# Substitutions in a minibinder against an Imm33 domain protein

The target, an Imm33 domain-containing immunity protein from Priestia megaterium: MDYYFNTLVTVSNDILERNEFNFLLKDKPNEPNDSGWVIFSGYEEDEFTSHPDNFQVVALGVVLNVDDSILAFINESPLCAYERNEFGKFDRIHDYDWETYLSE

The starting 85-residue minibinder: MRRRRYEPINIFLKGRRIVRNYMKEAKSDKELLDKVVKLGKEEFPEKAEEFESIKKEIEKVKDPALRRAATKLLLSFIIYGLLDR

A model of the two together, with the target as the first chain:
């Protein structure tokens, strides 16, 4: 199945440099085939995230080459957030504060 | 601690939401471009000539998909500029 090549995600370019991601959120899709996933290394500086040129849209397969453990929750409905814990596993953040995202 | 780690990420997602809403609500590519340039000139008047120049360059692009993508990039520049100030 070509799901991994036809499903799009947004990634911080810092992931590609570090070959590592530790945080991801699922937002509403922006484009056809957009999964809504936005994925971060977890080390991005504040200024880095204010520049959209520091992010790109890639096929899901690019992310799975780094770590395929996200397949366990990839189809979850937006809005949700996951963070890698001290044991290297992703946990859902049940008390994630969406206030800034939702604000005017 | 958790709030500080996530604040820049939430700002990025907010920009993503705002861009999505502009793209979805526009009735045509021309309306979208006109709204985007108007926003840029209102919020960054010191860059007004740059926005007009970019508008003219986008209007020269013959491929509608490329024009819309370029308009979205300009919108993203403006929205993230606003969120950064």
């Amino acid at each position: 199945m070509d799901y991994y090549f036809n499903t799009l995600v947004t990634v911080s370019n810092d992931i590609l440099e570090r070959n590592e991601f530790n945080f991801l959120l699922k937002d509403k899709p922006n484009e056809p085939n957009d999964s809504g996933w936005v994925i971060f290394s977890g080390y991005e500086e504040d200024e880095f995230t204010s520049h959209p040129d520091n992010f790109q849209v890639v096929a899901l397969g690019v992310v799975l080459n780094v770590d395929d453990s996200i397949l366990a929750f990839i189809n979850e409905s937006p809005l949700c957030a996951y963070e890698r814990n001290e044991f290297g596993k992703f946990d859902r953040i049940h008390d994630y504060d969406w206030e800034t995202y939702l604000s005017e | 601690m958790r709030r500080r780690r996530y604040e820049p990420i939430n700002i990025f997602l907010k920009g993503r939401r705002i861009v999505r809403n502009y793209m979805k609500e526009a009735k045509s590519d021309k309306e979208l471009l006109d709204k985007v340039v108007k926003l840029g000139k209102e919020e960054f008047p010191e860059k007004a000539e740059e926005f007009e120049s970019i508008k003219k360059e986008i209007e020269k692009v013959k491929d509608p998909a490329l024009r819309r993508a370029a308009t979205k990039l300009l919108l993203s520049f403006i929205i993230y500029g606003l969120l950064d100030r």

The site combined a hydrophobic patch on the target (F23, L25, V38, F40, F55), an acidic loop (D27 to D34) and the C-terminal stretch (Y96 to E104). The binder met it mainly with helix 1, helped by its N-terminal loop and helix 4.

All structures and binding outcomes here were computed, and none was checked experimentally. Each design was compared with the baseline, the best design up to that point.

## R17F/D84Q

Under R17F/D84Q, predicted binding was far worse, and no reliable pose emerged. Binder R17 had hydrogen-bonded to the backbone of target Y101 and S103, which a phenyl ring cannot do. Binder D84 only grazed target S50, making R17F the likelier cause.

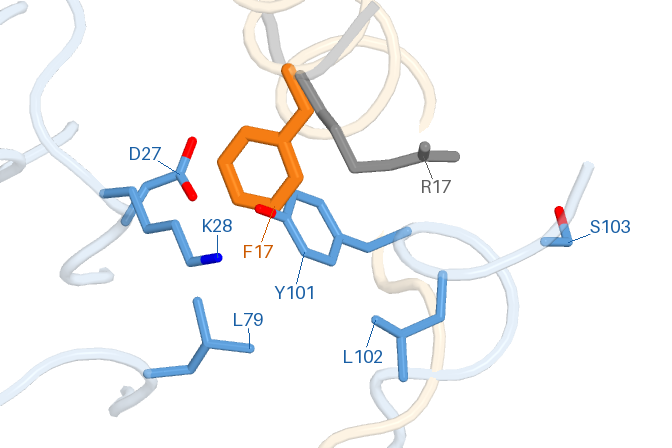
R17F laid onto the baseline pose near target Y101, L102 and S103, with the old side chain gray, the new one orange and target residues blue. Each close-up shows one of several predicted models, with close polar atoms joined by dashes; a bond that most other predictions lack is treated as absent in the text.

## Y6L/I11L

Predicted affinity following Y6L/I11L turned out essentially unchanged. In the binder's loop, L6 still touched target Y96 but gave up F23, I93 and the hydrogen bond to E83. On helix 1, L11 packed against target T100, which I11 had only brushed. Either the lost contacts mattered little or L11 compensated. Neither substitution was kept.

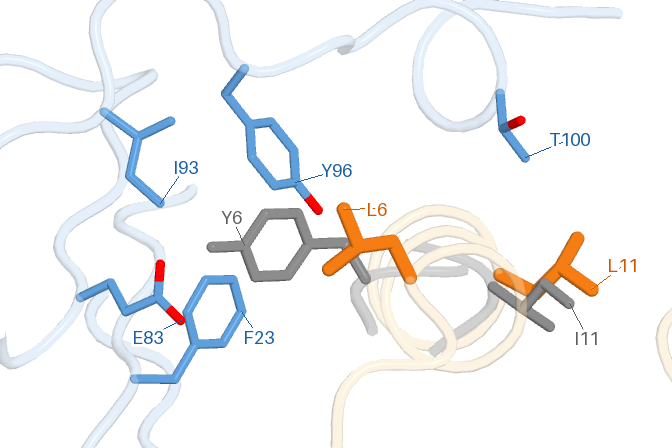
Y6L/I11L with target F23, E83, I93, Y96 and T100.

## P8K/L13A

The P8K/L13A variant was predicted to bind much less strongly than the baseline. Binder K8, on helix 1, gained a salt bridge with target D46, but A13 no longer reached target L25, and the binder's R5 lost its bridge to target E83. Thinner hydrophobic packing may have outweighed the new charge pair.

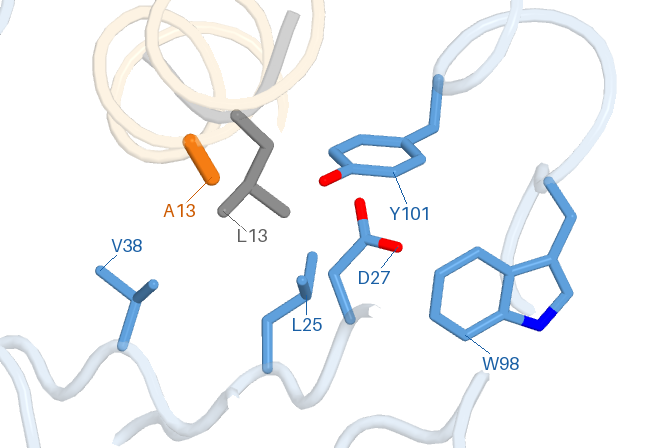
L13A with target L25, V38 and Y101.

## F12G/L13A

The modelled grip of F12G/L13A loosened drastically, leaving no dependable pose. Binder F12 had rested on target V38 and F55, and L13 on L25, V38 and Y101. Trimming both probably emptied the middle of the interface, and glycine also tends to destabilize helices.

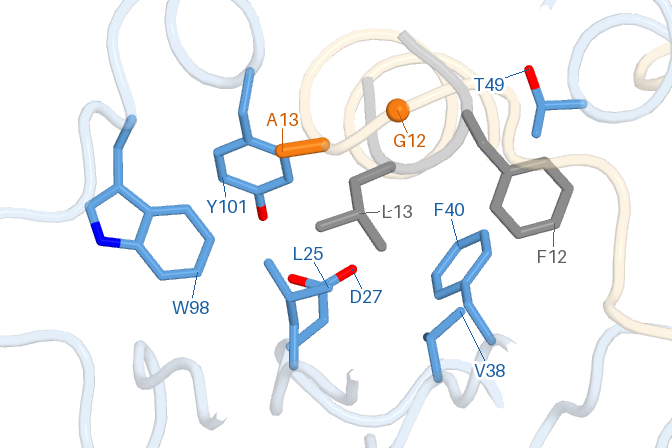
F12G/L13A laid onto the baseline pose near target L25, V38, F40 and Y101.

## Y6F/K72L

Predicted binding strength for Y6F/K72L was lower than for the baseline. Binder F6 kept target F23 and Y96 but lost I93 and, lacking a hydroxyl, the bond to E83. On helix 4, L72 merely touched target E31 where lysine had formed a salt bridge. Since Y6L had been tolerated in its pair, the lost charge was the stronger suspect.

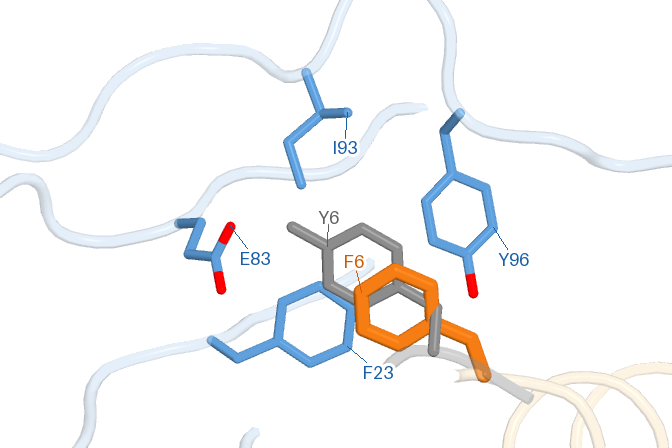
Y6F with target F23, E83, I93 and Y96.

## R5K/P8A

With R5K/P8A, the modelled complex strengthened. Binder K5 preserved the loop's salt bridge with target E83. A8 packed against target D46 and T49, whereas proline had packed against D46 and made a backbone hydrogen bond to T49. Binder F77 also gained contact with target P52 and D53. A small, helix-friendly alanine may have seated the helix better, though neither substitution was tested alone. This became the baseline.

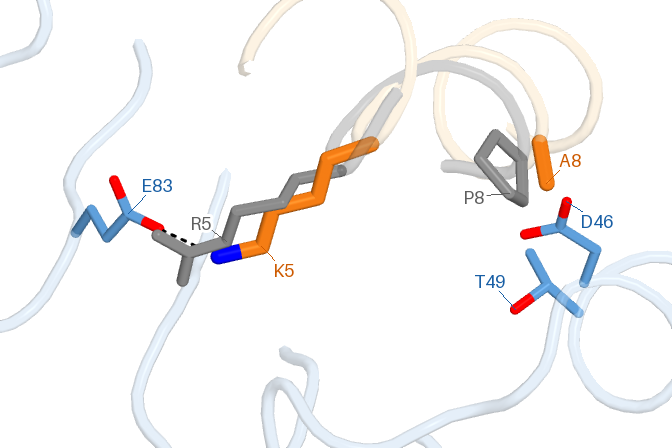
R5K/P8A with target D46, T49 and E83.

## K14H/R17V

Under K14H/R17V, predicted binding was much worse, with no trustworthy pose. Binder K14 had hydrogen-bonded to target S103 and the E104 backbone, and R17 to the backbone nearby. The shorter replacements presumably could not hold the target's tail.

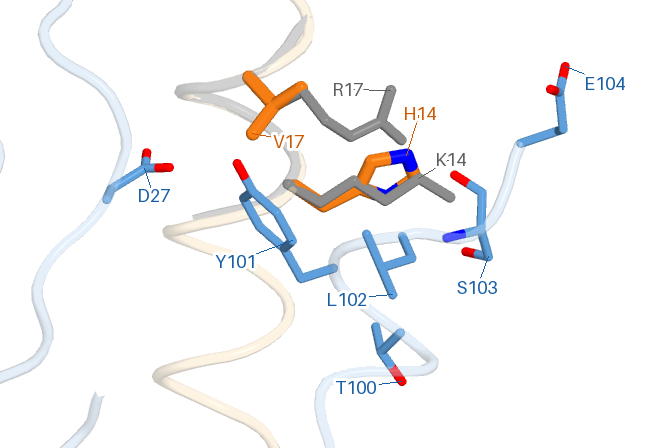
K14H/R17V laid onto the baseline pose near target Y101, S103 and E104.

## R2Y/I9L

Computed affinity following R2Y/I9L came out lower. Binder Y2 added loop packing against target I93, where arginine had only skimmed D95. L9 kept target F23 and F40 but lost L25, and binder A8 lost target T49. Isoleucine's branching may have suited this patch better.

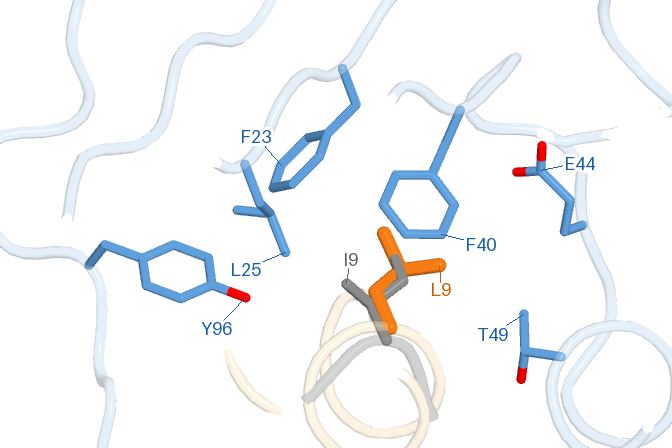
I9L with target F23, L25 and F40.

## R2K/A8Y

The R2K/A8Y variant was expected to bind far less strongly than the baseline. Binder K2 made no lasting contact, but R2 had made little either. Y8 kept target D46 and lost T49, suggesting that the ring was too bulky to settle there.

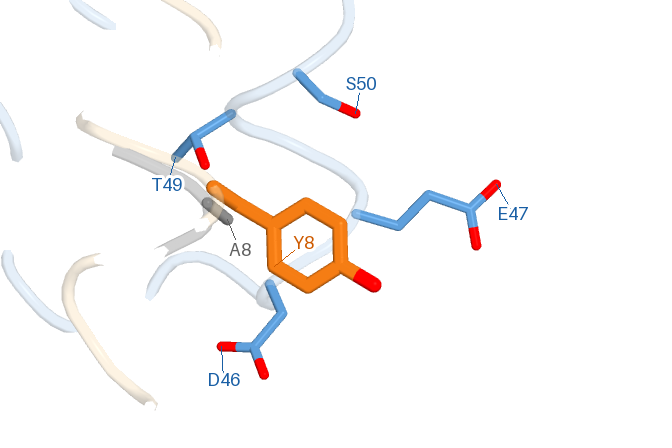
A8Y with target D46 and T49.

## F12A/S76G

The predicted grip of F12A/S76G loosened sharply, and no reliable pose was found. Alanine removed the binder ring that had covered target V38 and F55. Binder S76 had hardly touched target P52, so the missing ring was the simpler explanation, although glycine could have weakened helix 4.

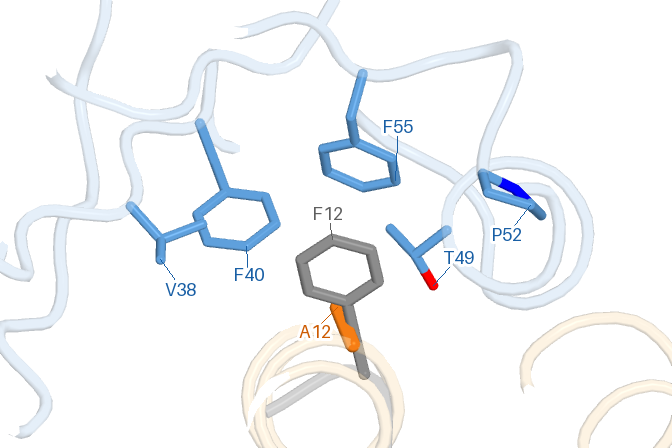
F12A with target V38, F40 and F55.

## N10I/R20Y

Modelled binding strength for N10I/R20Y fell far below the baseline's. Binder I10 traded a hydrogen bond to target Y96, and packing on Y96 and T100, for contact with Y101. Y20 touched target N30 and E31 and bonded to the N30 backbone, but lost arginine's salt bridge with D27 and its bonds to K28 and Y101. Binder R16 lost target D27 too, suggesting an interdependent polar network.

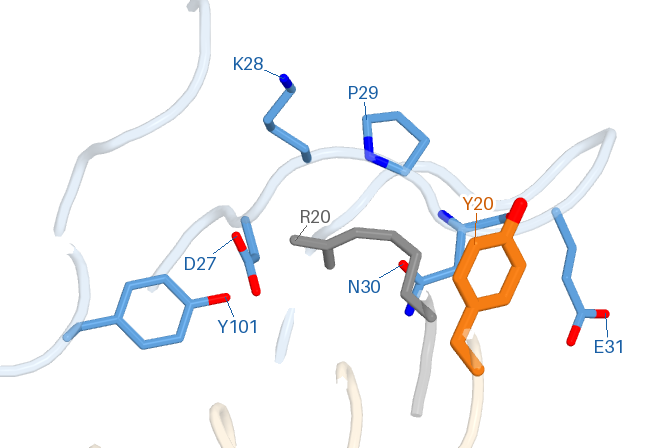
R20Y with target D27, K28, N30, E31 and Y101.

## R3D/R20Q

With R3D/R20Q, the predicted complex weakened. The binder's loop lost R3's salt bridge with target D97. Q20 lay against target N30 and E31 without arginine's salt bridge or hydrogen bonds, and binder R16 again lost contacts in that loop. Both substitutions removed positive charge facing an acidic surface, so either could have contributed.

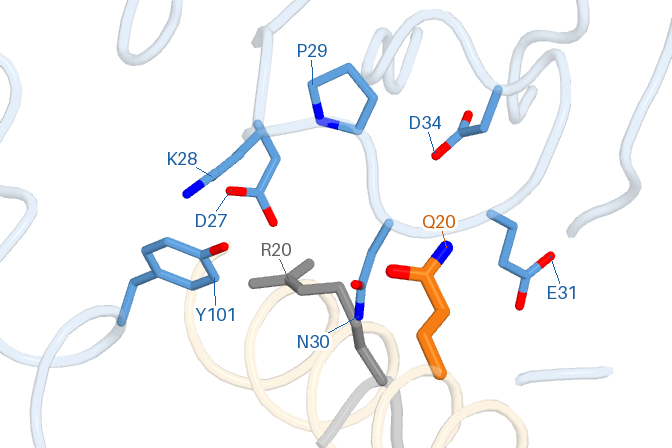
R20Q with target D27, K28, N30 and E31.

## R17K/K72I

Under R17K/K72I, computed binding was far worse. Binder K17 kept target Y101 and gained a salt bridge with E104, but lost the S103 backbone bond. I72 touched target N30 and E31 without a salt bridge. The binder's hydrophobic contacts with target V38 and F55 also thinned. Keeping the charge at position 17 was not enough in this pair.

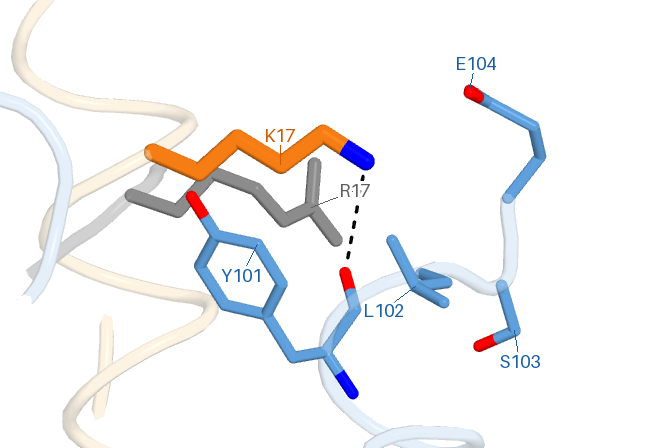
R17K with target Y101, S103 and E104.

## R16Y/Y80K

Predicted affinity following R16Y/Y80K turned out much lower, and the pose shifted. Binder Y16 retained only target V38, losing salt bridges with D27 and D34 and a backbone bond to K28. On helix 4, K80 left target P52 to hydrogen-bond with S50. Losing the anchor in the acidic loop plausibly let the binder slide.

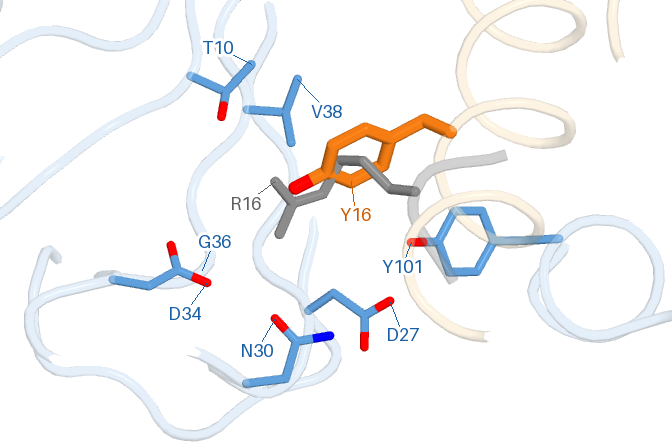
R16Y with target D27, D34 and V38.

## A8I/F12N

The A8I/F12N variant was predicted to bind far less strongly than the baseline, and in a different pose. Binder I8 moved from target D46 and T49 to Y101, while N12 found no steady partner. A polar amide was probably a poor substitute for the ring on the hydrophobic patch, and the added bulk at position 8 may also have hurt.

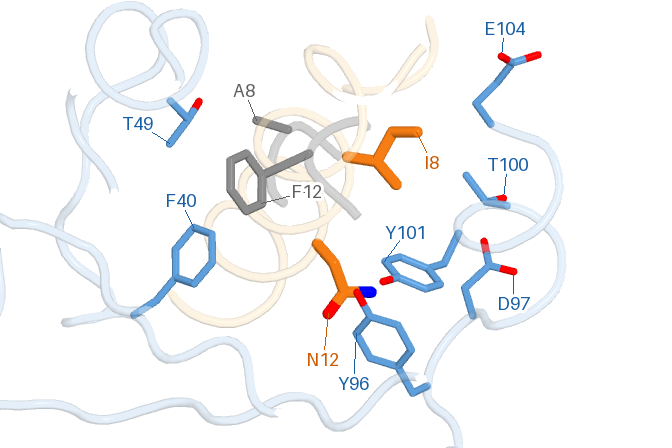
A8I/F12N with target F40, T49 and Y101.

## I9V/K14Y

The modelled grip of I9V/K14Y loosened severely, with no credible pose. Valine shortened the binder side chain that had spanned target F23, L25 and F40, while tyrosine replaced the flexible amine that had bonded to S103 and E104. The two effects could not be separated.

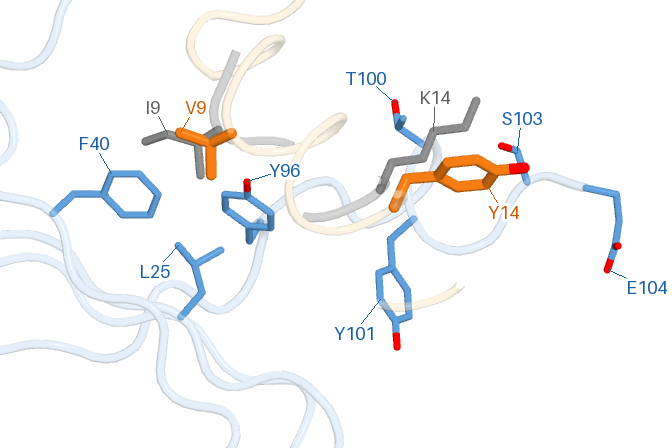
I9V/K14Y laid onto the baseline pose near target L25, F40, S103 and E104.

## L13M/A65K

Predicted binding strength for L13M/A65K was higher than for the baseline. Binder M13 kept target L25, V38 and Y101 and also reached D27. Position 65, on helix 4, had no steady contact before or after. Methionine's flexible reach may have improved the fit, though K65 could have helped through overall charge. The contacts did not fully explain the gain, since binder I9, F12 and F77 lost target L25, V38 and P52, respectively. Both substitutions were kept.

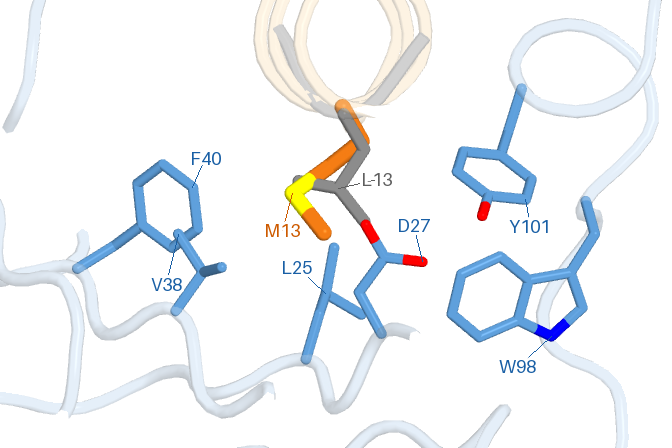
L13M with target L25, D27, V38 and Y101.

## What the predictions favor

The best design carried R5K/P8A/L13M/A65K and was predicted to bind far better than the start, with a confidently modelled interface.

Its sequence: MRRRKYEAINIFMKGRRIVRNYMKEAKSDKELLDKVVKLGKEEFPEKAEEFESIKKEIEKVKDPKLRRAATKLLLSFIIYGLLDR

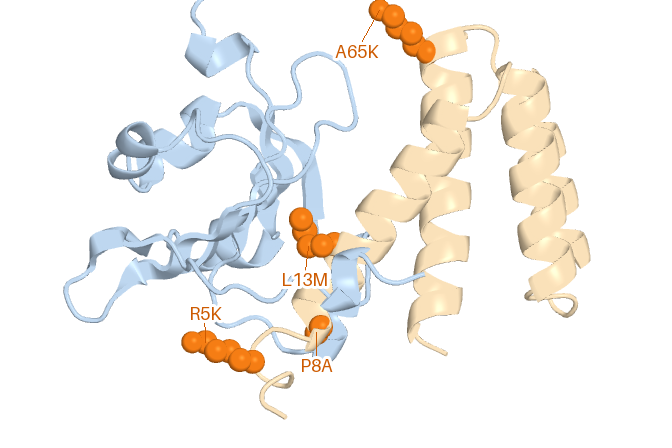
The final complex, with the target pale blue, the binder pale orange and the substituted side chains as orange spheres.

Because substitutions came in pairs, preferences at single positions remain inferences. The predictions favored a hydrophobic center on binder helix 1: isoleucine at 9 against target F23 and F40, phenylalanine at 12 against F55, and methionine or leucine at 13 against L25, V38 and Y101. Position 8 did best with a small alanine beside target D46 and T49.

Around that center, they favored long, basic side chains. Binder R16 and R20 held the target's acidic loop, K14 and R17 held its tail, and K5 and K72 paired with target E83 and E31. Binder N10 added a hydrogen bond to target Y96, and Y80 covered target P52, while positions 6 and 11 appeared more forgiving.

The changes to avoid, as modelled, were shrinking the hydrophobic center, putting a polar residue at 12, adding bulk at 8, and replacing the basic residues that face the acidic loop and tail, especially the arginines.